Tuning a nanobody against an alpha/beta hydrolase fold protein

The target is an alpha/beta hydrolase fold domain-containing protein from Actinomycetes. Its binding site is a largely hydrophobic surface, formed by a beta strand and the surrounding helices and loops, with charged residues along the C-terminal helix.

Target sequence: MSAAVDDGWDVLRHVVHDAAQWGIDPARVAVFGESAGSMVTALAAIRARESELPLRAQVMVNPCVDLTSTAFDYHSMAEHADSPTLTLEQMEFFRRLAVPEGADPRAVSPLYADDLSGLASALVVVPTLDPVADHGRAYADRLRAAGTPVQVSEHPGAGHAFLSMPGVVPQARAARARITEFLGDLLAG

Starting nanobody: QVQLQESGGGLVQAGGSLRLSCTTSGRTSSIFIMSWFRQAPGEEREFVGAIMVEDGVTDYADSVKGRFTISRDNAKNTFYLQMNSLKTEDTAVYYCAALVAFGRGVLVLFDYWGQGTQVTVSS

The predicted pose of the binder on its target:
């Protein structure tokens, strides 16, 4: 599991360290991920704060943030157990890959990080018919309580992985517009 | 790396139209969002509009909504800003800016800017 997290972190660190060579402003760097990629995004943002590496924004689409024994205890898990795009079996398979035997599941669960203050400004995108909808909501609540700026974009009637289905899921276009608006502020500033 | 060059600026009468071009080169397949900004003398830089490259979804500032349209010609690696019903308040230097994505699964996003092109709208 930590290989995917380490790979995401390594890319971010590389871009920032080589900023002058690449002709970019390291103060205007963001990270973006969907589903499992959102978990990696969140962990990279925490590492960036810990390493004093500048990061302007983080975008997390339908994030999974709790890989501990409480991962399945959220109301949305029960309410949307019939999801066609994220089954409970797929979620358990992901947990097994992400938390190999003997590893600490809290280390890859950004919801349980010790300190969520001072992180990059966050956009959390939540499709409301998603088993992990409450993961995203809970993480946004933790970020807000810690003083990290966070916006939540809820998309009623959308399911897990909806962003990649704009021809089928009408909410995908609205979500993409919201992401574009949020990231446009990165460019403005 | 991505390079951007704006063109098509000039003098136009109020009520007229103008089409700006943003020609891209380099790793152009990495462009995630292309945006247009403008800056009038003595003012802060202002967002004009943007297009998400993958699916063509656009967003516009309220001040230009309904008058300006962003489009793309993939064969020419060029983005356009079509400006109609121009007002003297649209006078500014116009910039294109690319938000580039790098990585797999998790994308690291960063920006490149063009040098700008002057648009002057006379009454």
């Amino acid at each position: 599991m930590s290989a995917a997290v380490d790979d995401g972190w390594d890319v971010l660190r590389h871009v920032v360290h080589d900023a002058a060579q690449w002709g970019i402003d390291p103060a205007r760097v963001a990270v973006f991920g969907e589903s499992a990629g959102s978990m990696v995004t969140a962990l990279a943002a925490i590492r960036a704060r810990e390493s004093e590496l500048p990061l302007r924004a983080q975008v997390m689409v339908n994030p999974c943030v709790d890989l501990t024994s409480t991962a399945f205890d959220y109301h949305s898990m029960a309410e949307h157990a019939d999801s066609p795009t994220l089954t409970l079996e797929q979620m358990e398979f992901f947990r097994r890959l992400a938390v190999p035997e003997g590893a600490d599941p809290r280390a890859v669960s950004p919801l349980y990080a010790d300190d969520l203050s001072g992180l990059a400004s966050a956009l959390v995108v939540v499709p409301t018919l998603d088993p992990v909808a409450d993961h995203g909501r809970a993480y946004a609540d933790r970020l807000r309580a810690a003083g990290t700026p966070v916006q939540v974009s809820e998309h009623p009637g959308a399911g897990h992985a909806f962003l990649s289905m704009p021809g089928v899921v009408p909410q995908a276009r609205a979500a993409r517009a919201r992401i574009t608006e949020f990231l446009g502020d990165l460019l403005a500033g | 790396q991505v390079q951007l060059q704006e063109s098509g600026g000039g003098l136009v009468q109020a009520g007229g139209s103008l089409r700006l071009s943003c020609t891209t080169s380099g790793r152009t397949s990495s462009i995630f969002i292309m945006s247009w900004f403008r800056q009038a003398p003595g003012e802060e830089r202002e967002f004009v509009g943007a297009i998400m490259v993958e699916d063509g979804v656009t967003d516009y500032a309220d001040s230009v909504k309904g008058r300006f349209t962003i489009s793309r010609d993939n064969a020419k690696n060029t983005f356009y800003l079509q400006m109609n019903s121009l007002k003297t308040e649209d006078t500014a230097v116009y910039y294109c800016a690319a938000l580039v994505a790098f990585g797999r699964g998790v994308l690291v996003l960063f920006d490149y800017w063009g040098q700008g092109t002057q648009v002057t709208v006379s009454s």

All structures and binding outcomes here are computed predictions, with no affinity measurements behind them. Numbering is sequential along each chain, with no antibody scheme applied.

In the starting model, the binder's CDR3 loop lies along the target strand, with Leu107 and Leu109 making backbone hydrogen bonds to target Phe32 and Ala30. CDR2 meets the C-terminal helix around target Arg176. Each variant is built from, and compared with, the best design so far, called the reference.

What does V106Y+L109V do in CDR3?

Prediction: The variant is a poorer predicted binder. Binder Val106 touches target Gly37 and Val40, whereas tyrosine reaches Val31, Val40, Thr41 and Ala44 and hydrogen-bonds to the Gly8 backbone. The shorter Val109 keeps its backbone bond but loses target Phe32 and Leu183, which may outweigh the tyrosine's gains.

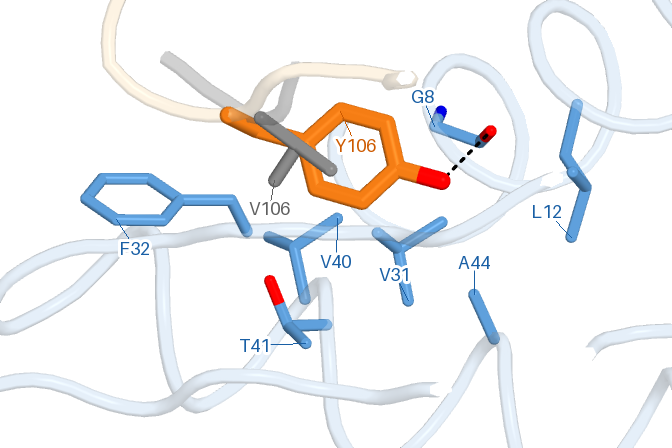
V106Y near target Gly8, Val31 and Val40, with the old side chain gray, the new one orange and target residues blue. These views use one predicted model apiece and draw its polar contacts as dashes; the description keeps to bonds found in a majority of the models.

How does A50L+L109T, spanning CDR2 and CDR3, fare?

Prediction: It is a much poorer predicted binder. In the reference, binder Ala50 only grazes target Thr180, while Leu109 rests against target Ala30, Phe32 and Leu183. Polar threonine plausibly suits that greasy patch badly, but the variant cannot be placed reliably.

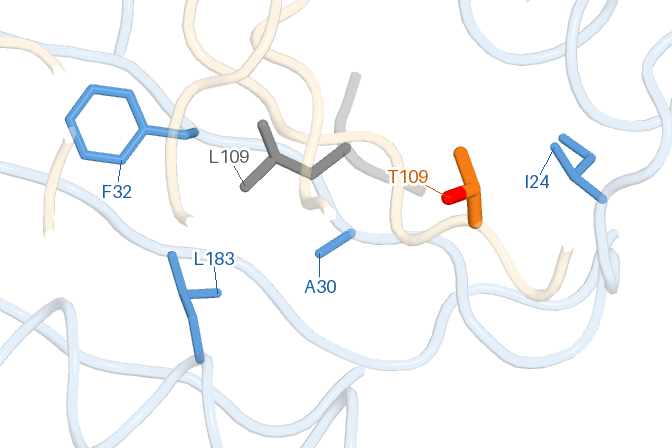
L109T overlaid on the reference pose, beside target Ala30, Phe32 and Leu183.

What about D55Y+Y112W?

Prediction: This pair gives a poorer predicted binder. In CDR2, Tyr55 still touches target Arg176 but cannot form aspartate's salt bridge. In CDR3, Trp112 stays against target Ile24 but lacks tyrosine's hydrogen bond to the Trp22 backbone. Either lost polar interaction could contribute.

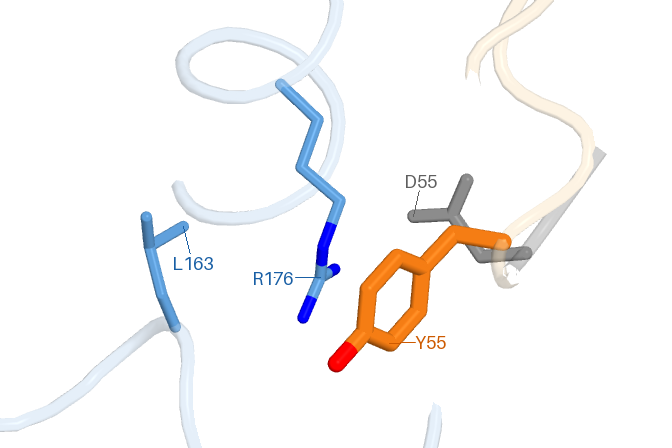
D55Y with target Leu163 and Arg176.

What happens with E54D+V106Y+V108M?

Prediction: The result is a far poorer predicted binder. Binder Glu54, in CDR2, only brushes target Arg176 in the reference, while Val108 nestles against target Val11, Leu12 and Val15. Enlarging CDR3 positions 106 and 108 together might crowd the site, though there is no dependable model of the complex to confirm it.

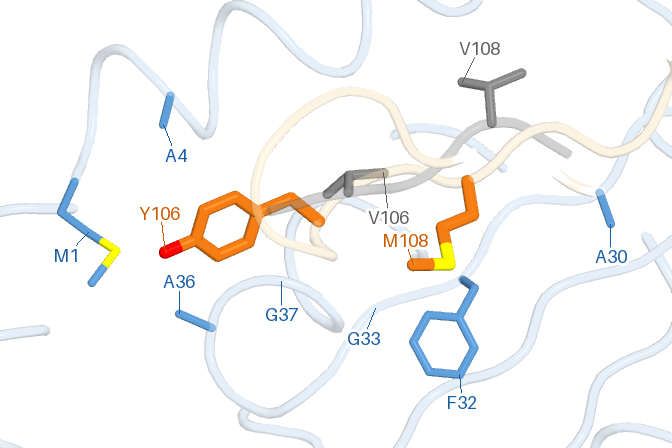
V106Y+V108M with target Met1, Ala4, Phe32 and Gly37.

How does F32L+L99T+L107Y compare?

Prediction: It is a much poorer predicted binder. The binder's own Phe32, in CDR1, touches target Phe32, and leucine gives up that contact. In CDR3, Leu99 leans on target Leu183 and Leu187, but threonine scarcely reaches the latter. Tyr107 preserves leucine's contacts, while binder Asp111 loses its salt bridge to target Arg28. Reduced hydrophobic packing is a likely contributor.

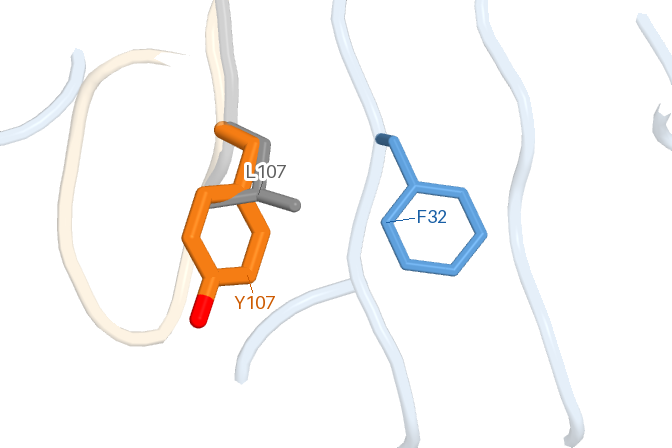
L107Y beside target Phe32.

What comes of F32L+L109Y?

Prediction: This variant is a far poorer predicted binder, and its position on the target is uncertain. Both replaced binder residues touch target Phe32 in the reference. The previous variant still docks with F32L, so suspicion falls on fitting a bulky tyrosine into Leu109's place.

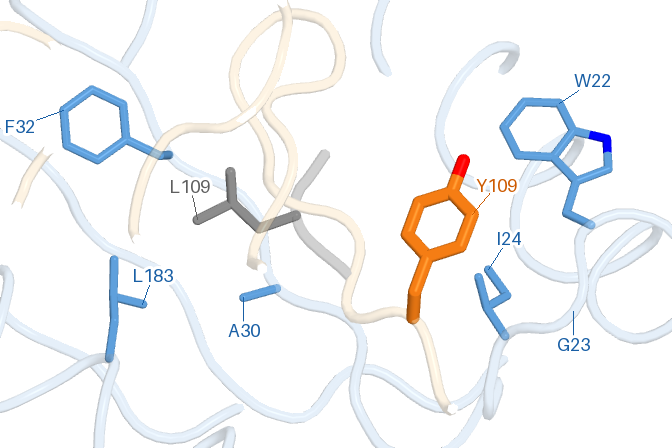
L109Y overlaid on the reference pose, near target Ile24, Ala30, Phe32 and Leu183.

Where does V57E+D111Q land?

Prediction: It is a poorer predicted binder. In CDR2, Glu57 trades valine's packing on target Arg173, Arg176 and Ala177 for an Arg173 salt bridge and contact with Pro166. In CDR3, Gln111 keeps target Leu187 but drops the Arg28 salt bridge. Binder Phe32 and Phe37 also lose contacts, and the new charge pair apparently fails to compensate.

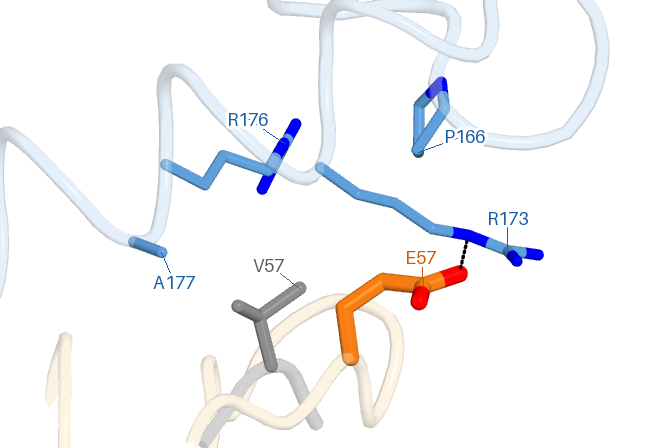
V57E among target Pro166, Arg173, Arg176 and Ala177.

What does R104D+V106F do in CDR3?

Prediction: The variant is a better predicted binder and becomes the reference. Where valine reaches target Gly37 and Val40, Phe106 spreads across Gly8, Val31, Val40, Thr41 and Ala44. Binder position 104 makes no consistent contact before or after. A ring filling this mostly nonpolar pocket is an appealing explanation, but its effect cannot be separated from the charge reversal.

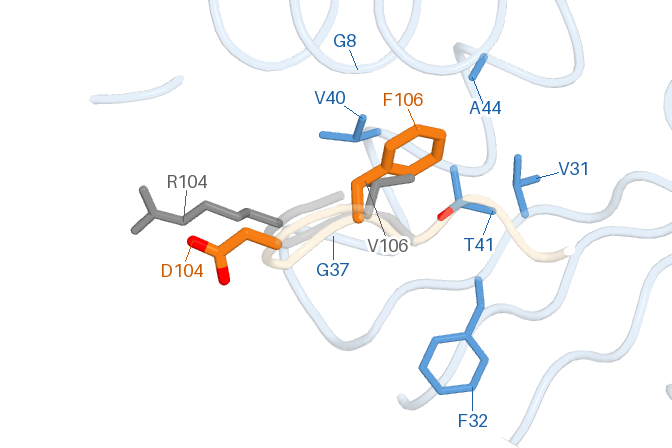
R104D+V106F with target Gly8, Val31, Val40, Thr41 and Ala44.

How does D55N+F106D+D111S fare?

Prediction: It is a much poorer predicted binder, with no trustworthy docked structure. The mutations remove the binder charges that pair with target Arg176 and Arg28, and swap the pocket-filling ring for a carboxylate. Burying that charge would probably be costly.

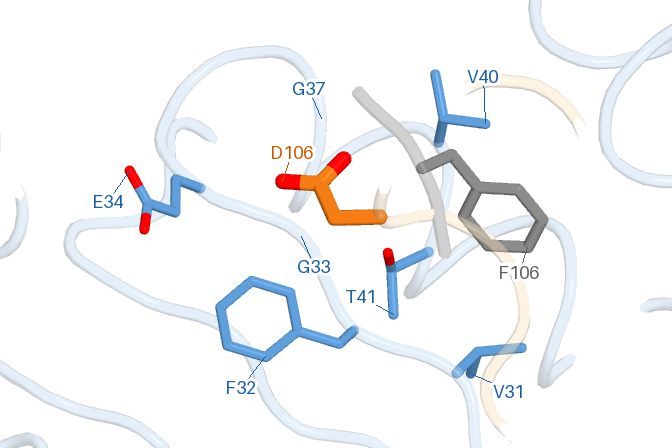
F106D with target Val31, Glu34, Val40 and Thr41.

What about E54D+D59R+F110I?

Prediction: This is a comparable predicted binder, so the reference stays. In CDR2, Asp54 keeps the salt bridge that Glu54 now makes with target Arg176, and Arg59 touches target Glu181, removing a like-charge pairing. In CDR3, Ile110 retains target Val15 and Ile24 and exchanges Trp22 for Val29. Binder Gln1 and Tyr112 lose hydrogen bonds, so gains and losses may cancel.

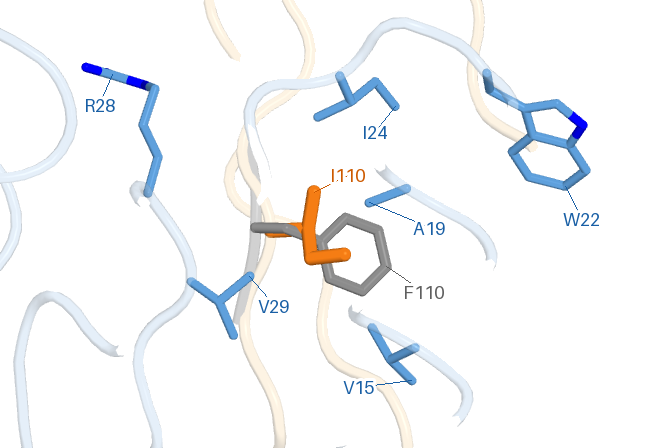
F110I among target Val15, Trp22, Ile24 and Val29.

What happens with A50F+L107R?

Prediction: The pair yields a better predicted binder, and both mutations carry forward. Alanine hardly reaches target Thr180, but Phe50 lies against Arg176, Ala177 and Thr180, and the binder's framework Phe47 joins it on that helix. Arg107 keeps leucine's backbone bond and packing with target Phe32. The visible gain suggests that Phe50 fills a gap, although arginine may also contribute.

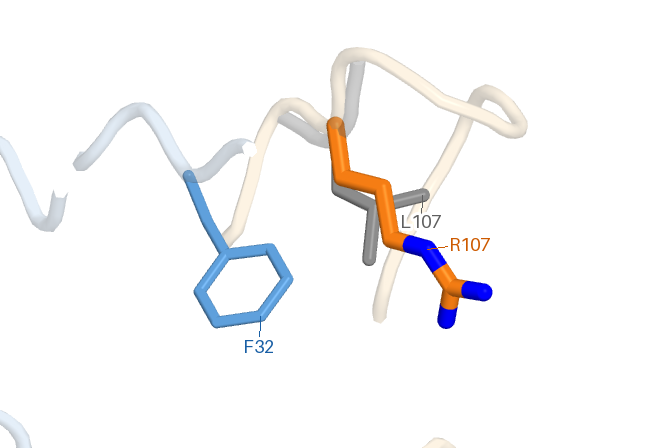
L107R beside target Phe32.

How does F102L+D111E, within CDR3, compare?

Prediction: It is a far poorer predicted binder. Leu102 still touches target Trp22, and Glu111 keeps target Leu187 while adding Arg28, so the local contacts do not explain the drop. Elsewhere, binder Phe47 leaves target Ala177 and Thr180 as other contacts return, hinting at a shift in how the nanobody sits.

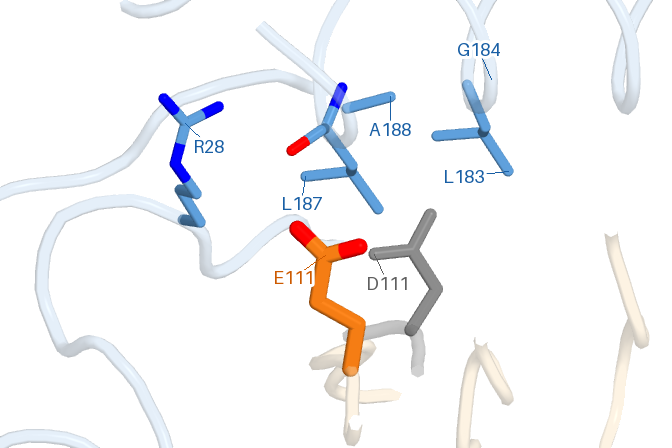
D111E near target Arg28 and Leu187.

What comes of F50L+Y112W?

Prediction: The variant is a much poorer predicted binder. Leu50 holds target Thr180 but loses Arg176 and Ala177, and binder Phe47 loses its helix contacts. Trp112 touches target Trp22, Gly23 and Ile24 but lacks tyrosine's hydrogen bond. Leucine may be too small here, though Y112W also appears in an earlier poorer variant.

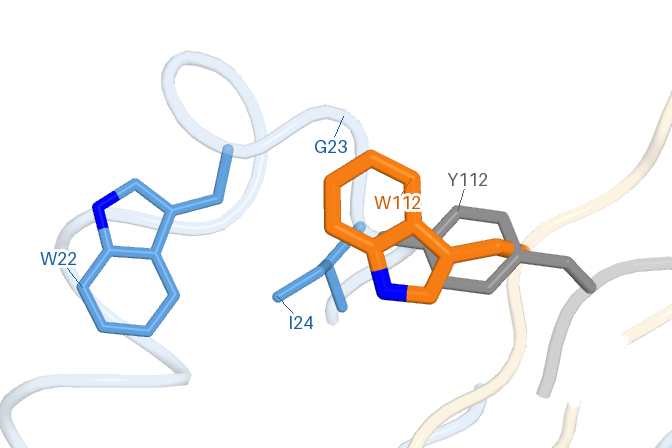
Y112W with target Trp22, Gly23 and Ile24.

Where does F50A+L109I land?

Prediction: It is a far poorer predicted binder. Returning to Ala50 leaves only a glancing touch on target Thr180, and binder Phe47 again loses its grip. Ile109 reproduces leucine's contacts with target Ala30 and Phe32. That points toward the missing ring, without clearing isoleucine.

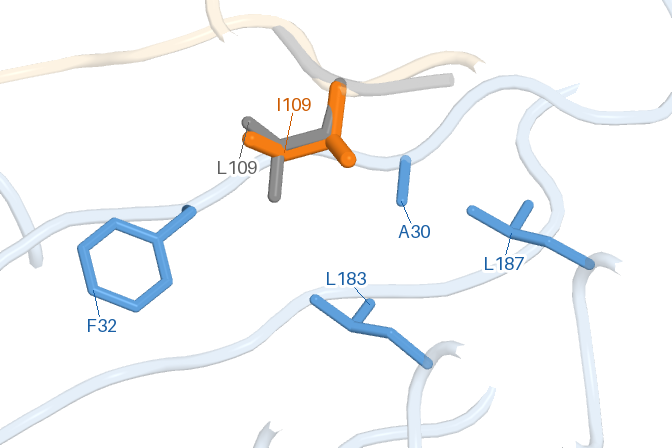
L109I near target Ala30, Phe32 and Leu183.

What does V57I+R107L+F110I do?

Prediction: These mutations make a much poorer predicted binder. Ile57 keeps target Arg173 but loses Pro166, and Leu107 matches arginine's contacts. Ile110 keeps target Val15 while exchanging Trp22 and Ile24 for Val29. Binder Phe47's contacts disappear too. Because F110I appears earlier in a comparable variant, the other two mutations are more suspect.

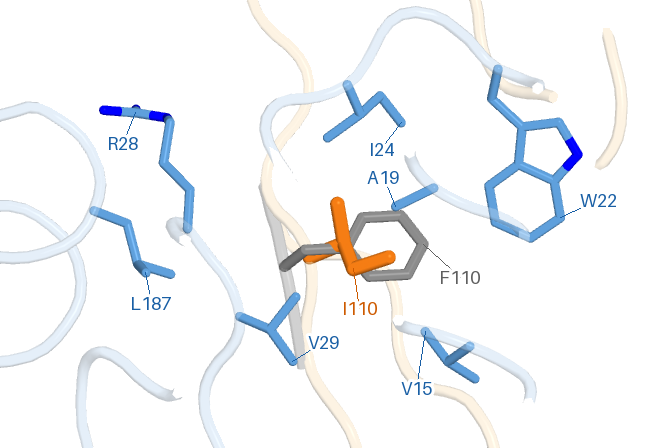
F110I with target Val15, Trp22, Ile24 and Val29.

How does L99F+F110V+D111A, all in CDR3, fare?

Prediction: It is a better predicted binder and takes over as the reference. Leu99 touches only target Leu183 in the outgoing reference, while Phe99 covers Leu183, Gly184 and Leu187. Val110 gives up target Val15 and Trp22, keeps Ile24 and gains Val29, and binder Phe102 picks up Val15. Ala111 stays on target Leu187 without a charge. Together they may match this nonpolar surface more closely.

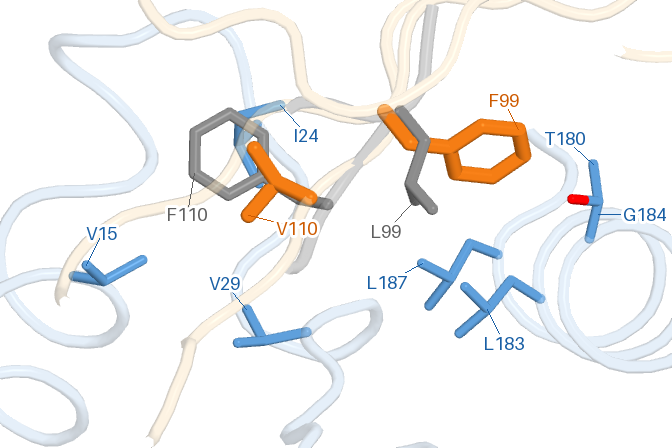
L99F+F110V with target Ile24, Val29, Leu183, Gly184 and Leu187.

What happens with F99L+R107L+V110R?

Prediction: The result is a much poorer predicted binder. Leu99 loses target Gly184, while Leu107 retains its contacts. Arg110 abandons target Ile24 and Val29 for Val15 and Ala19, forming a hydrogen bond to the Val15 backbone and a salt bridge with Asp18. Binder Tyr112 loses its hydrogen bond. The new polar links seemingly cannot repay these losses.

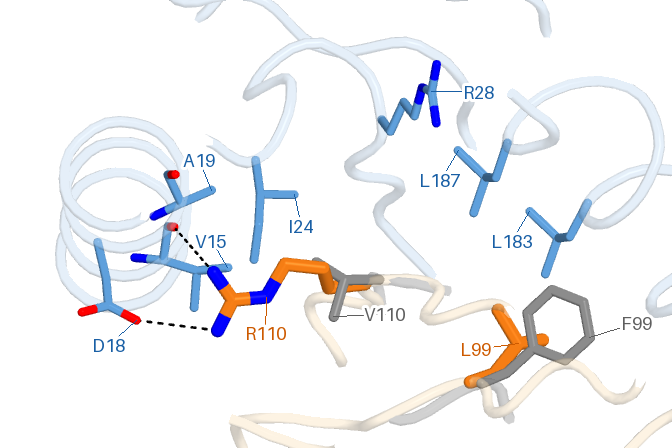
F99L+V110R with target Val15, Asp18, Ile24, Leu183 and Leu187.

The best design overall carries A50F+L99F+R104D+V106F+L107R+F110V+D111A. It is a far better predicted binder than the starting nanobody, and its interface is modelled with confidence.

Final sequence: QVQLQESGGGLVQAGGSLRLSCTTSGRTSSIFIMSWFRQAPGEEREFVGFIMVEDGVTDYADSVKGRFTISRDNAKNTFYLQMNSLKTEDTAVYYCAAFVAFGDGFRVLVAYWGQGTQVTVSS

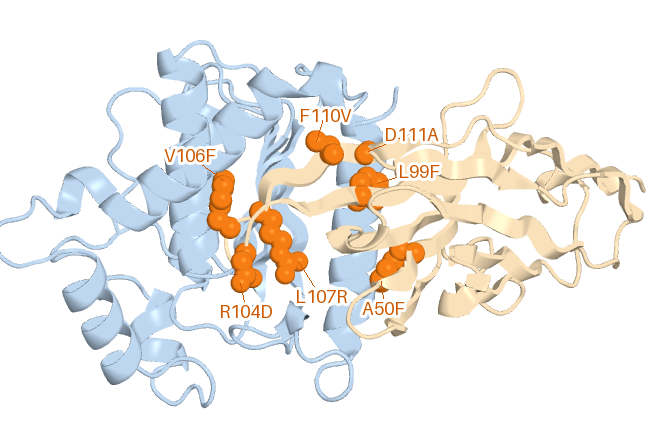
The final complex, with the target pale blue, the binder pale orange and side chains that differ from the start as orange spheres.

So what does this target want? The predictions favor a CDR3 whose backbone pairs with target Ala30 and Phe32, flanked by well-fitted hydrophobic side chains. On the binder, that means Phe106 in the pocket by target Val40, compact Val108 against the N-terminal helix, leucine at 109 and a nonpolar residue at 110. Arginine is favored at 107, although its contacts do not show why and it never changes alone.

Along the target's C-terminal helix, the predictions favor aromatic rings at binder positions 50 and 99, supported by Phe47 and a small Ala111. Binder Asp55 adds a salt bridge to target Arg176, and on the other side of the site binder Tyr112 hydrogen-bonds to the target Trp22 backbone.

They disfavor shrinking Phe50, putting charge at 106 or 110, placing polar residues at 99 or 109, and trading hydrophobic packing for a new salt bridge. Since every variant combines mutations, these preferences for individual positions remain inferences.